The binder covers a patch of a DUF5018-related domain-containing protein from Bacteroidaceae, where a loop bearing leucine and phenylalanine lies beside threonine-bearing strands and turns.

Target sequence: MKKSILYLFLLLTSFTLGSCKMGLDDLPTFEEAELLNFWFEHREVVEKTAPDGSKYEQVVFTDLKEICSFKQLGESDGYVQCEVVVNTQASPKSLDMSNIVGKATISTAAYIQPIDGSPQLGGLGNFTAPTKYLVTSADQNNAKKYVINVVLK

Starting design, a 91-residue minibinder: GVRIEADEETESIYIVFPSGRVYVINKKGQYQPIPPERYPYRLNINPELSKNKKLIEKHKKTIEKIIRYVLRKQGLSDKEIEEVIKEAFNQ

Computed backbone of the complex, before any changes:
């Protein structure tokens, strides 16, 4: 009879252990580490007048995705060489590539980080010289290095 | 409610629960939960473009499977789950 209490306790313990499973699949399976698109966003500070006549400043964002063209040129020296052509003739804004926001599309659930002192994406940065990024797959088994070369036309 | 969002550039589907949980389905139909910081909302997704119905329909069965799994673990009945699924696809 005393051994029956032990079996009941073991049964209860196994039920609680089974409840710790995550989701439908427990492990990331996404292996892609691709850079799919790269473009820019212009930011400017604009003075506005409130209804009471007072002055204030507002940060205005202008998305330049439609005037940017991204392509990969091939791999050399362990980097995928990429080109972003910016059609400045079509830009609604006067662009300063030393102070602009870079944005990217990468493989699903992957992540991207700057290397060699390159600008953080999503914040103001200097893109007047080539910039370098590492894209790592969701499963962390694959990583690719990319160089972004900007061409103004 | 549960939101279903399409990302046309990656051909991925994001399923966003009111609890803050996020699941992603890639273009191969593989799926996993992701932490909030890997949700590309700030970088890629325009809310108006997140409603690509053709891409959502492609993954409809997998989307429903994920929603049923998550909501059953939260204690919802099958009837409540089916109502949530119906509402989610009618966004």
């Amino acid at each position: 009879m005393k051994k029956s209490i032990l079996y009941l306790f073991l049964l209860l313990t196994s039920f609680t252990l089974g409840s710790c499973k995550m989701g439908l699949d427990d492990l990331p399976t996404f292996e892609e580490a691709e850079l799919l698109n790269f473009w820019f966003e212009h930011r400017e500070v604009v003075e506005k007048t409130a209804p009471d006549g007072s002055k204030y400043e507002q940060v205005v964002f202008t998305d330049l995705k439609e005037i940017c063209s991204f392509k990969q040129l091939g791999e050399s020296d362990g980097y995928v060489q990429c080109e972003v052509v910016v059609n400045t003739q079509a830009s609604p804004k006067s662009l300063d590539m030393s102070n602009i926001v870079g944005k990217a599309t990468i493989s699903t659930a992957a992540y991207i980080q700057p290397i060699d002192g390159s600008p953080q994406l999503g914040g103001l940065g200097n893109f007047t010289a080539p910039t370098k990024y590492l894209v790592t797959s969701a499963d962390q088994n694959n990583a690719k290095k990319y160089v972004i070369n900007v061409v103004l036309k | 409610g549960v939101r279903i969002e399409a990302d046309e550039e990656t051909e991925s589907i994001y399923i966003v629960f009111p609890s803050g949980r996020v699941y992603v389905i890639n273009k191969k139909g593989q799926y996993q939960p992701i932490p909030p910081e890997r949700y590309p909302y700030r970088l890629n997704i325009n809310p108006e473009l997140s409603k690509n119905k053709k891409l959502i329909e492609k993954h409809k069965k997998t989307i429903e499977k994920i929603i049923r799994y998550v909501l059953r673990k939260q204690g919802l009945s099958d009837k409540e789950i089916e109502e949530v699924i119906k509402e989610a696809f009618n966004q």

Each round makes substitutions in the working design, the best so far. All structures and outcomes here are computed predictions about the interface, not measurements.

## Round 1: positions 35, 42 and 57

P35N, R42K and E57K together are predicted to be tolerated, with no clear gain, so the working design stays. None of these loop and helix positions contacts the target steadily, before or after.

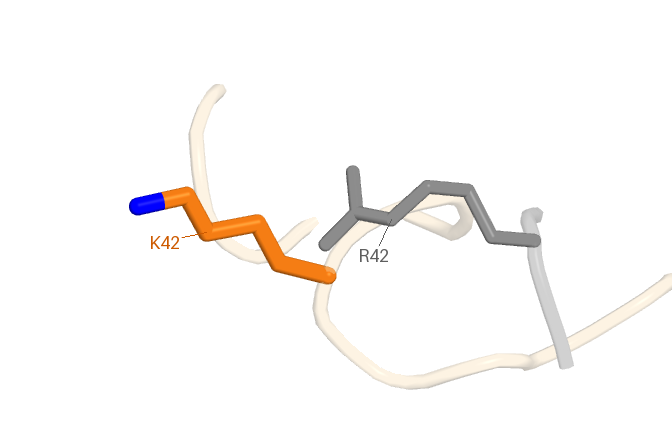
R42K, with the old binder laid onto the new pose and no target residue near enough to draw; close-ups show old side chains gray, new ones orange and target residues blue. In every panel, a dashed line is a polar contact in that particular model; the text follows the consensus of the predictions, so the two can differ.

## Round 2: positions 32, 34 and 65

With Q32E, I34W and K65W, predicted affinity falls sharply. Binder Q32 had rested against target F30, while binder I34 and K65 grazed target A109 and L24, respectively. The variant cannot be placed reliably, perhaps because of the new charge or the two bulky rings.

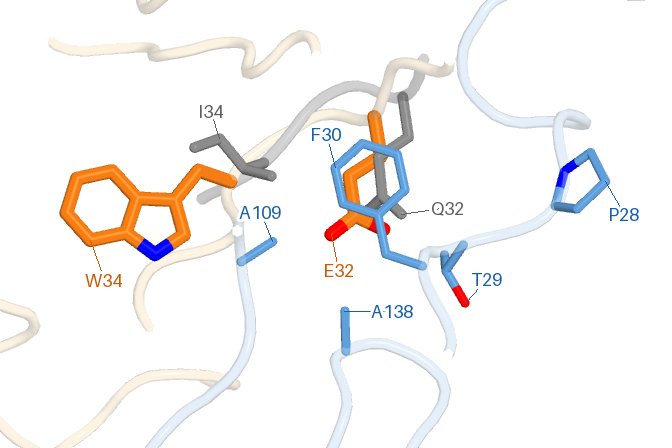
Q32E and I34W near target F30 and A109.

## Round 3: position 24

V24W is strongly disfavored by the calculation. The valine, on the binder's third strand, fits against target F30 and T108. Tryptophan leaves no convincing binding mode, suggesting too little room for it.

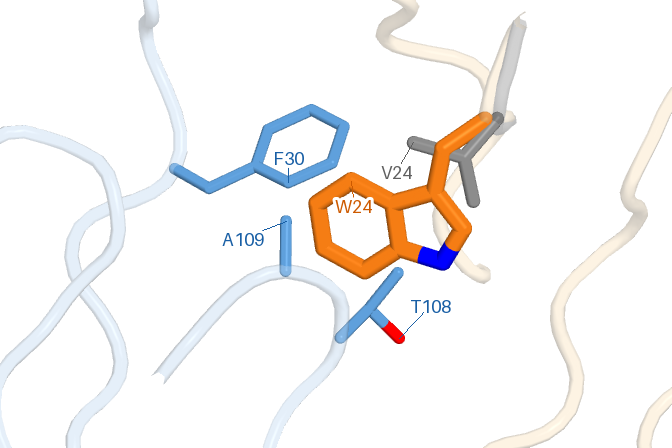
V24W laid onto the earlier pose, with target F30, T108 and A109.

## Round 4: position 38

The predicted effect of R38Q is negative. Arginine in the binder's first helix lies against target Y111, whereas glutamine hardly reaches it and the binder shifts. A long, cationic side chain may suit this aromatic neighbor better.

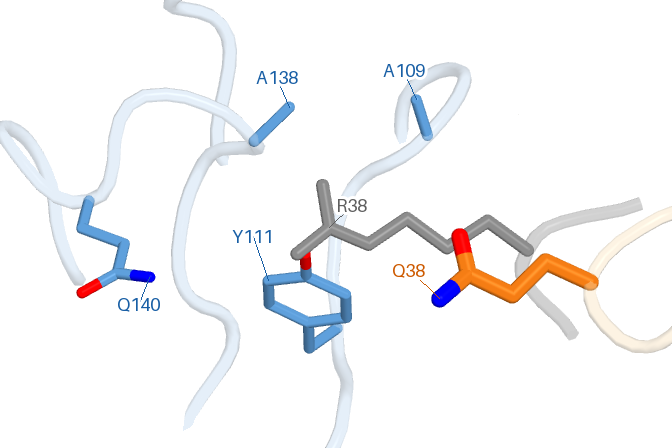
R38Q near target A109 and Y111.

## Round 5: position 24

V24D is predicted to be severely damaging. Valine's fit against target F30 and T108 gives way to an uncertain placement. Aspartate is similar in size, so the likely problem is burying a charge.

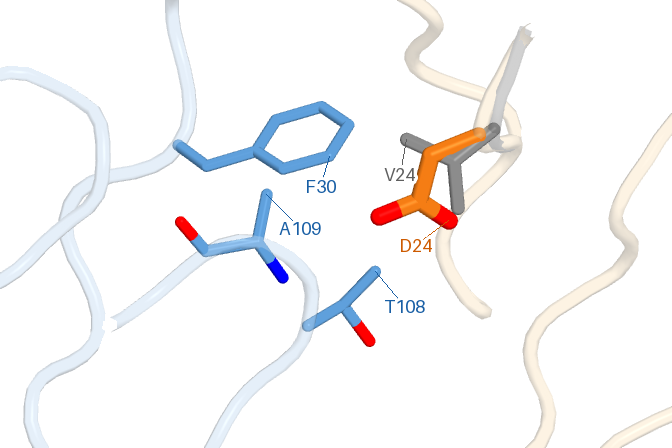
V24D laid onto the earlier pose, with target F30 and T108.

## Round 6: position 30

Q30W makes the design much more likely to bind, by the model, and is carried forward. Glutamine on the fourth strand met only target F30, while tryptophan's broad ring also covers target P28. The binder shifts, gaining hydrogen bonds from its Y31 to target D25 and from its I45 backbone to that of target A104. The benefit may owe as much to this repositioning as to the ring.

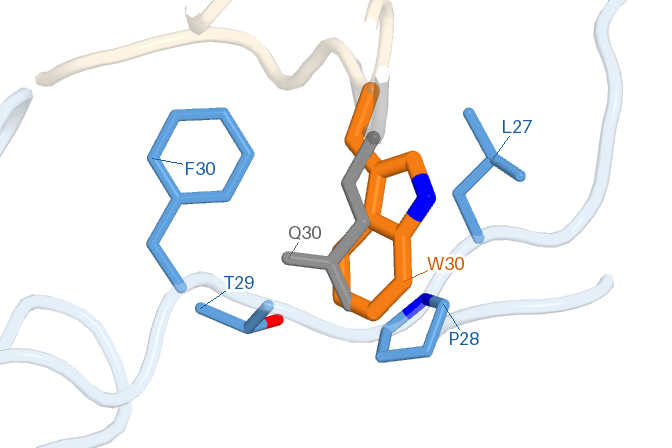
Q30W near target P28 and F30.

## Round 7: position 43

L43K lowers predicted affinity. Neither residue at this first-helix position touches the target consistently, so the contacts do not explain the loss.

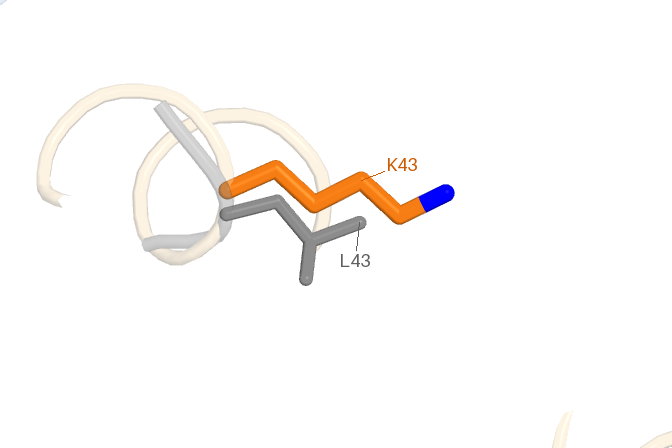
L43K, with no target residue near enough to draw.

## Round 8: position 42

R42Y is neutral in the calculation and is not kept. Arginine now hydrogen-bonds to the backbone of target I106; tyrosine instead bonds to that of target A109 and rests against it. Binder E48 gains a salt bridge to target K65, while binder I45 leaves target I106. These exchanges may cancel out.

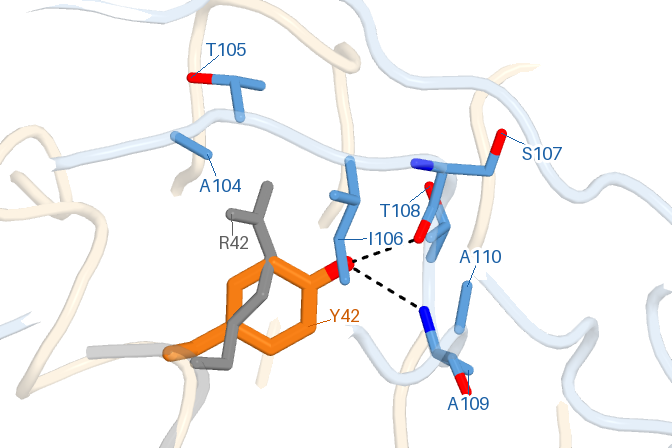
R42Y near target I106 and A109.

## Round 9: positions 41, 43 and 46

Y41E, L43K and N46G are predicted to be advantageous, and all enter the working design. Position 41 gives up its packing and hydrogen bond with target I112, and the new lysine brushes target K103. Loop position 46 touches the target only lightly either way, but binder P47 now settles against target W39, while binder I45 leaves target I106.

Glycine's flexibility may let the loop adjust, though no single substitution can be credited. L43K, disfavored alone, may simply be carried by its partners.

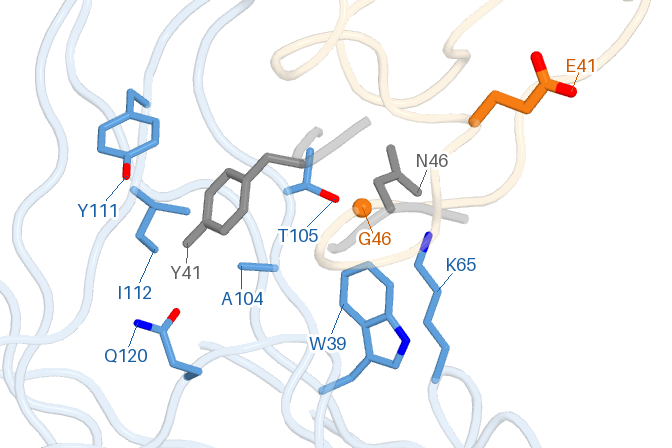
N46G and Y41E near target W39, A104 and I112.

## Round 10: position 12

S12Y has a strongly negative predicted effect. The second-strand serine sits against target T108 and hydrogen-bonds to it. Tyrosine is probably too large here, and no dependable complex emerges.

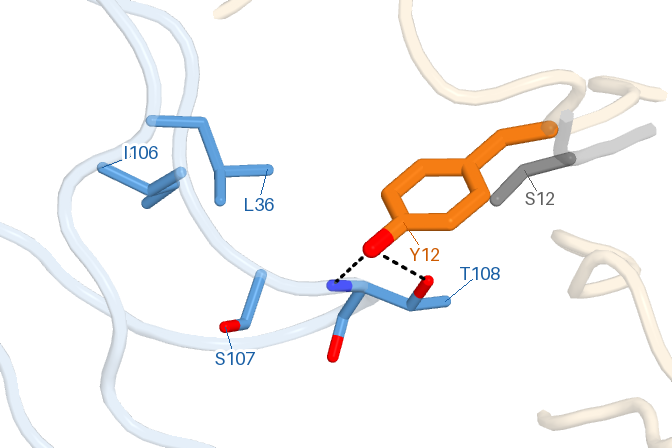
S12Y near target I106, S107 and T108.

## Round 11: positions 9, 12 and 45

E9L, S12R and I45P make binding far less likely, by the model, which finds no reliable placement. Leucine cannot reproduce binder E9's hydrogen bonds to target N37 and T105 or its salt bridge to target K65. Arginine may crowd target T108, and proline, lacking an amide hydrogen, could upset the backbone pairing with target A104. Any of these could be responsible.

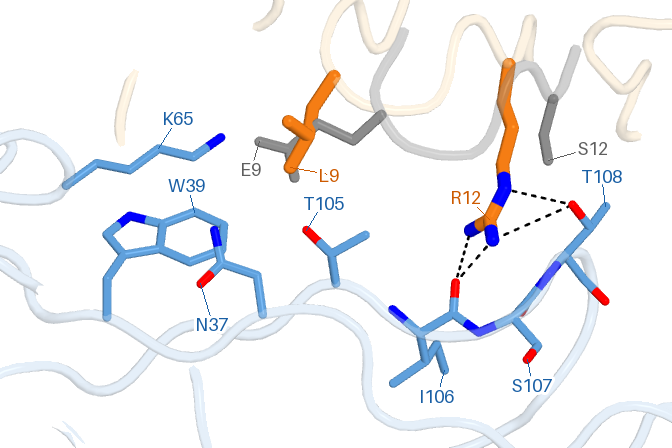
E9L and S12R near target N37, K65, T105 and T108.

## Round 12: positions 9, 26 and 43

Predicted affinity drops steeply with E9V, N26Q and K43R, and the binding mode becomes uncertain. Valine removes the loop's carboxylate, glutamine lengthens a side chain fitted against target F30 and T108, and arginine replaces a lysine that only skimmed target K103. Their effects cannot be separated.

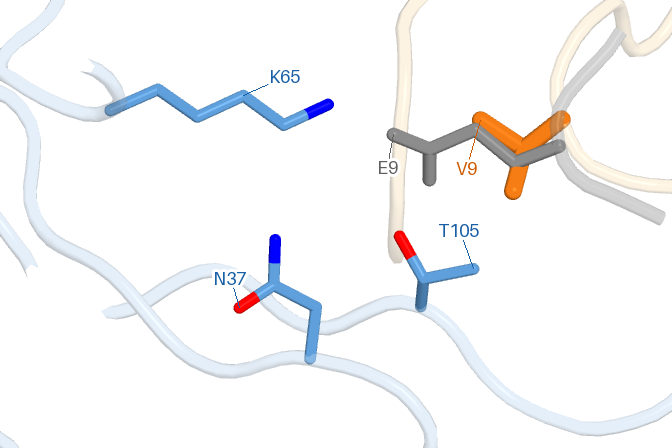
E9V near target N37, K65 and T105.

## Round 13: position 14

Y14E is predicted to be highly damaging. The second-strand tyrosine's faint contact with target T108 disappears, as does binder S12's hydrogen bond to that residue, and binder E48 approaches the like-charged target D63. The ring may support the binder's own structure more than it grips the target.

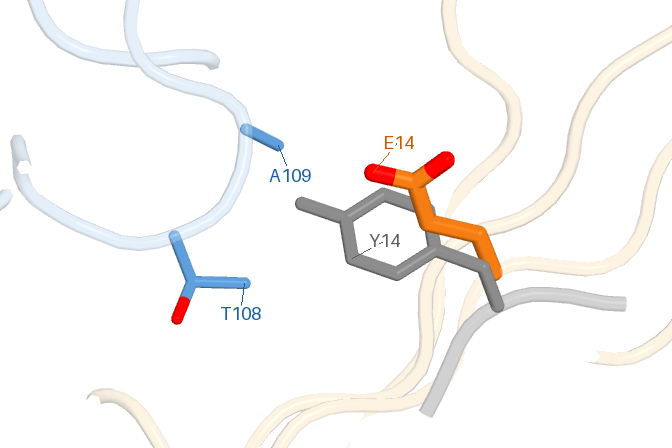
Y14E near target T108 and A109.

## Round 14: positions 32, 44 and 69

Q32V, N44R and Y69L leave predicted affinity about level and are not adopted. Valine loses a hydrogen bond to target F30's backbone but lies against target T29 and F30. Position 44 goes from glancing contacts to hydrogen bonds with target K103 and L121, while leucine retains target L24 but loses G23. Binder S12 and Y31 also lose hydrogen bonds, so gains and losses seem to balance.

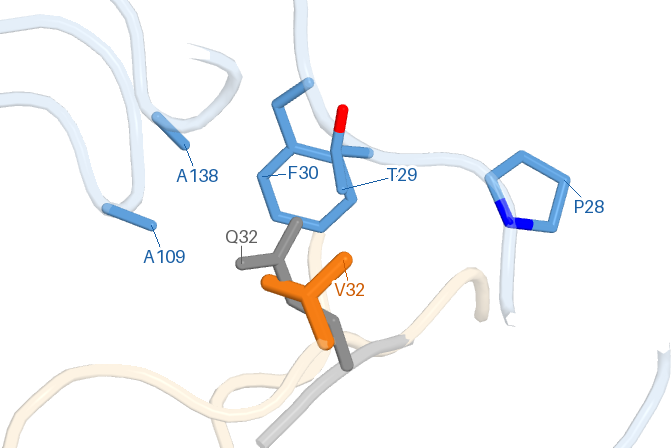
Q32V near target T29 and F30.

## Round 15: positions 9, 24 and 38

The calculation heavily disfavors E9D, V24E and R38D, giving no trustworthy complex. The set shortens the side chain reaching target K65, puts a charge beside target F30, and removes an arginine now bonded to target A109's backbone. V24E echoes V24D, but all three may contribute.

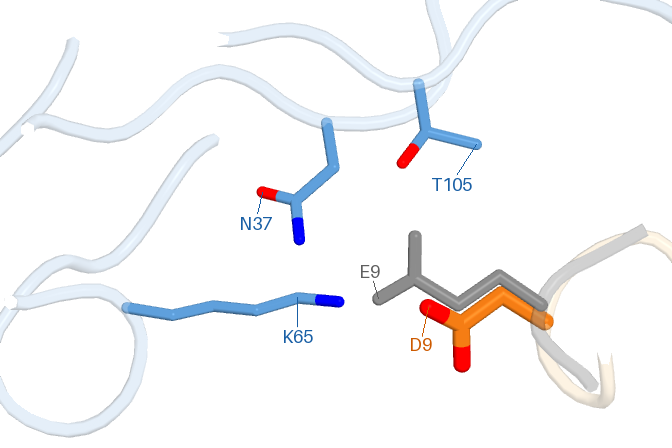
E9D laid onto the earlier pose, with target N37, K65 and T105.

## Round 16: position 46

G46P causes a large fall in predicted affinity. Glycine's light contacts with target W39, K103 and A104 vanish, along with the backbone bond between binder I45 and target A104. Binder E48 again nears target D63. Rigid proline probably forces the loop out of shape.

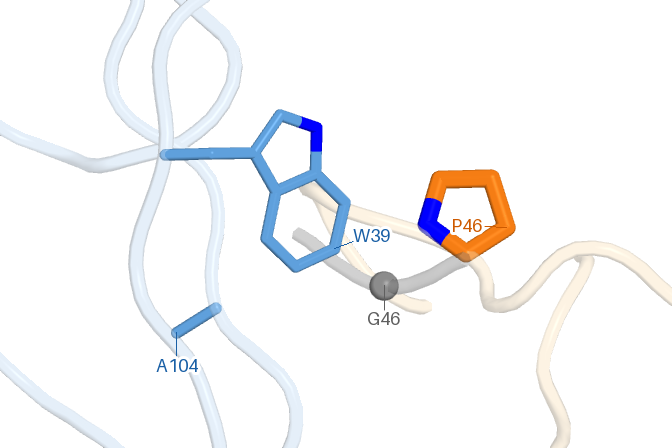
G46P near target W39 and A104.

## Round 17: position 38

The predicted effect of R38K is strongly negative. Arginine hydrogen-bonds to the backbone of target A109, whereas lysine holds no lasting contact. Together with R38Q, this suggests that the flat guanidinium group matters, beyond charge or polarity alone.

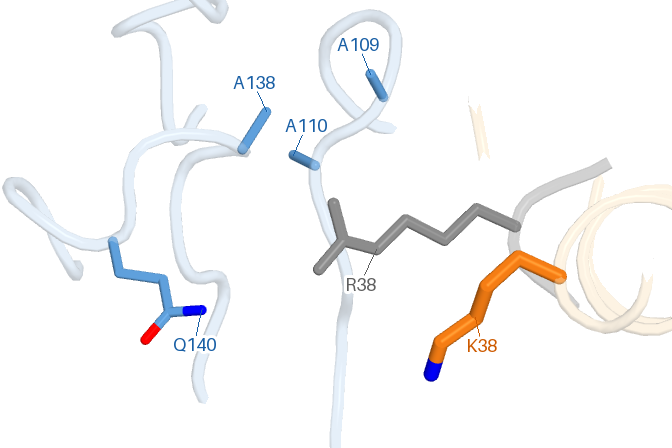
R38K near target A109 and A110.

## Round 18: position 30

With W30Q, predicted affinity rises, and the reversion is kept. Glutamine gives up the packing against target P28 and only grazes target F30. Elsewhere, binder N44 and I45 gain packing against target G122 and I112, respectively, while binder S12 loses its hydrogen bond to target T108. The round 9 substitutions appear to have changed what suits position 30, which makes earlier gains worth retesting.

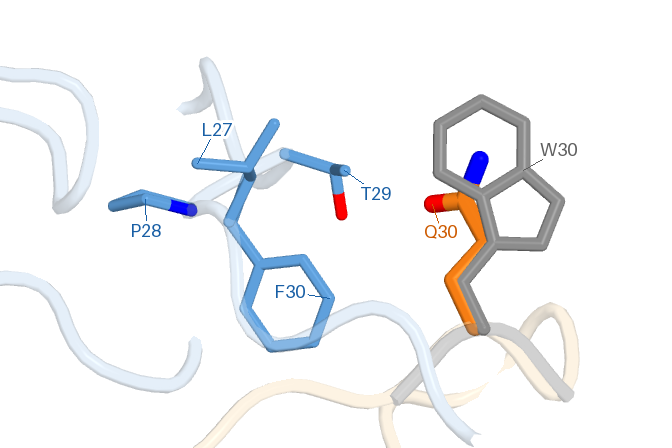
W30Q near target P28 and F30.

## What the predictions favor

The best design comes from round 18. It differs from the start only by Y41E, L43K and N46G, yet is far more likely to bind, by the model.

Final sequence: GVRIEADEETESIYIVFPSGRVYVINKKGQYQPIPPERYPERKNIGPELSKNKKLIEKHKKTIEKIIRYVLRKQGLSDKEIEEVIKEAFNQ

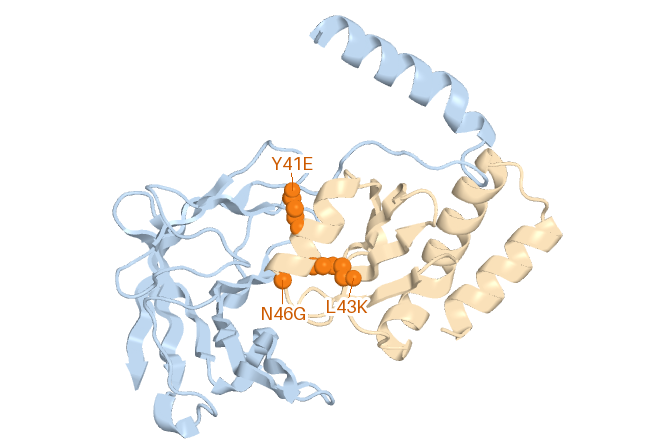
The final complex, with the target pale blue, the binder pale orange and the substituted side chains as orange spheres.

The predictions favor compact, uncharged residues against target F30 and T108, supplied by binder S12, V24 and N26, with Y14 retained nearby. They favor glutamate at binder position 9 to reach target N37, K65 and T105, although it was only ever changed alongside other residues. Arginine is preferred at position 38, beside target A109 and Y111. Binder Y23, Y31 and Y69 provide aromatic cover for target L24, and the stretch around binder G46 pairs I45 with target A104 and sets P47 against target W39.

The changes to avoid, by the model, are bulk at binder positions 12 and 24, negative charge at 14 and 24, proline at 46, and replacement of R38, even by lysine. At position 30 the preference depends on the rest of the binder, and in the final design glutamine is favored over tryptophan.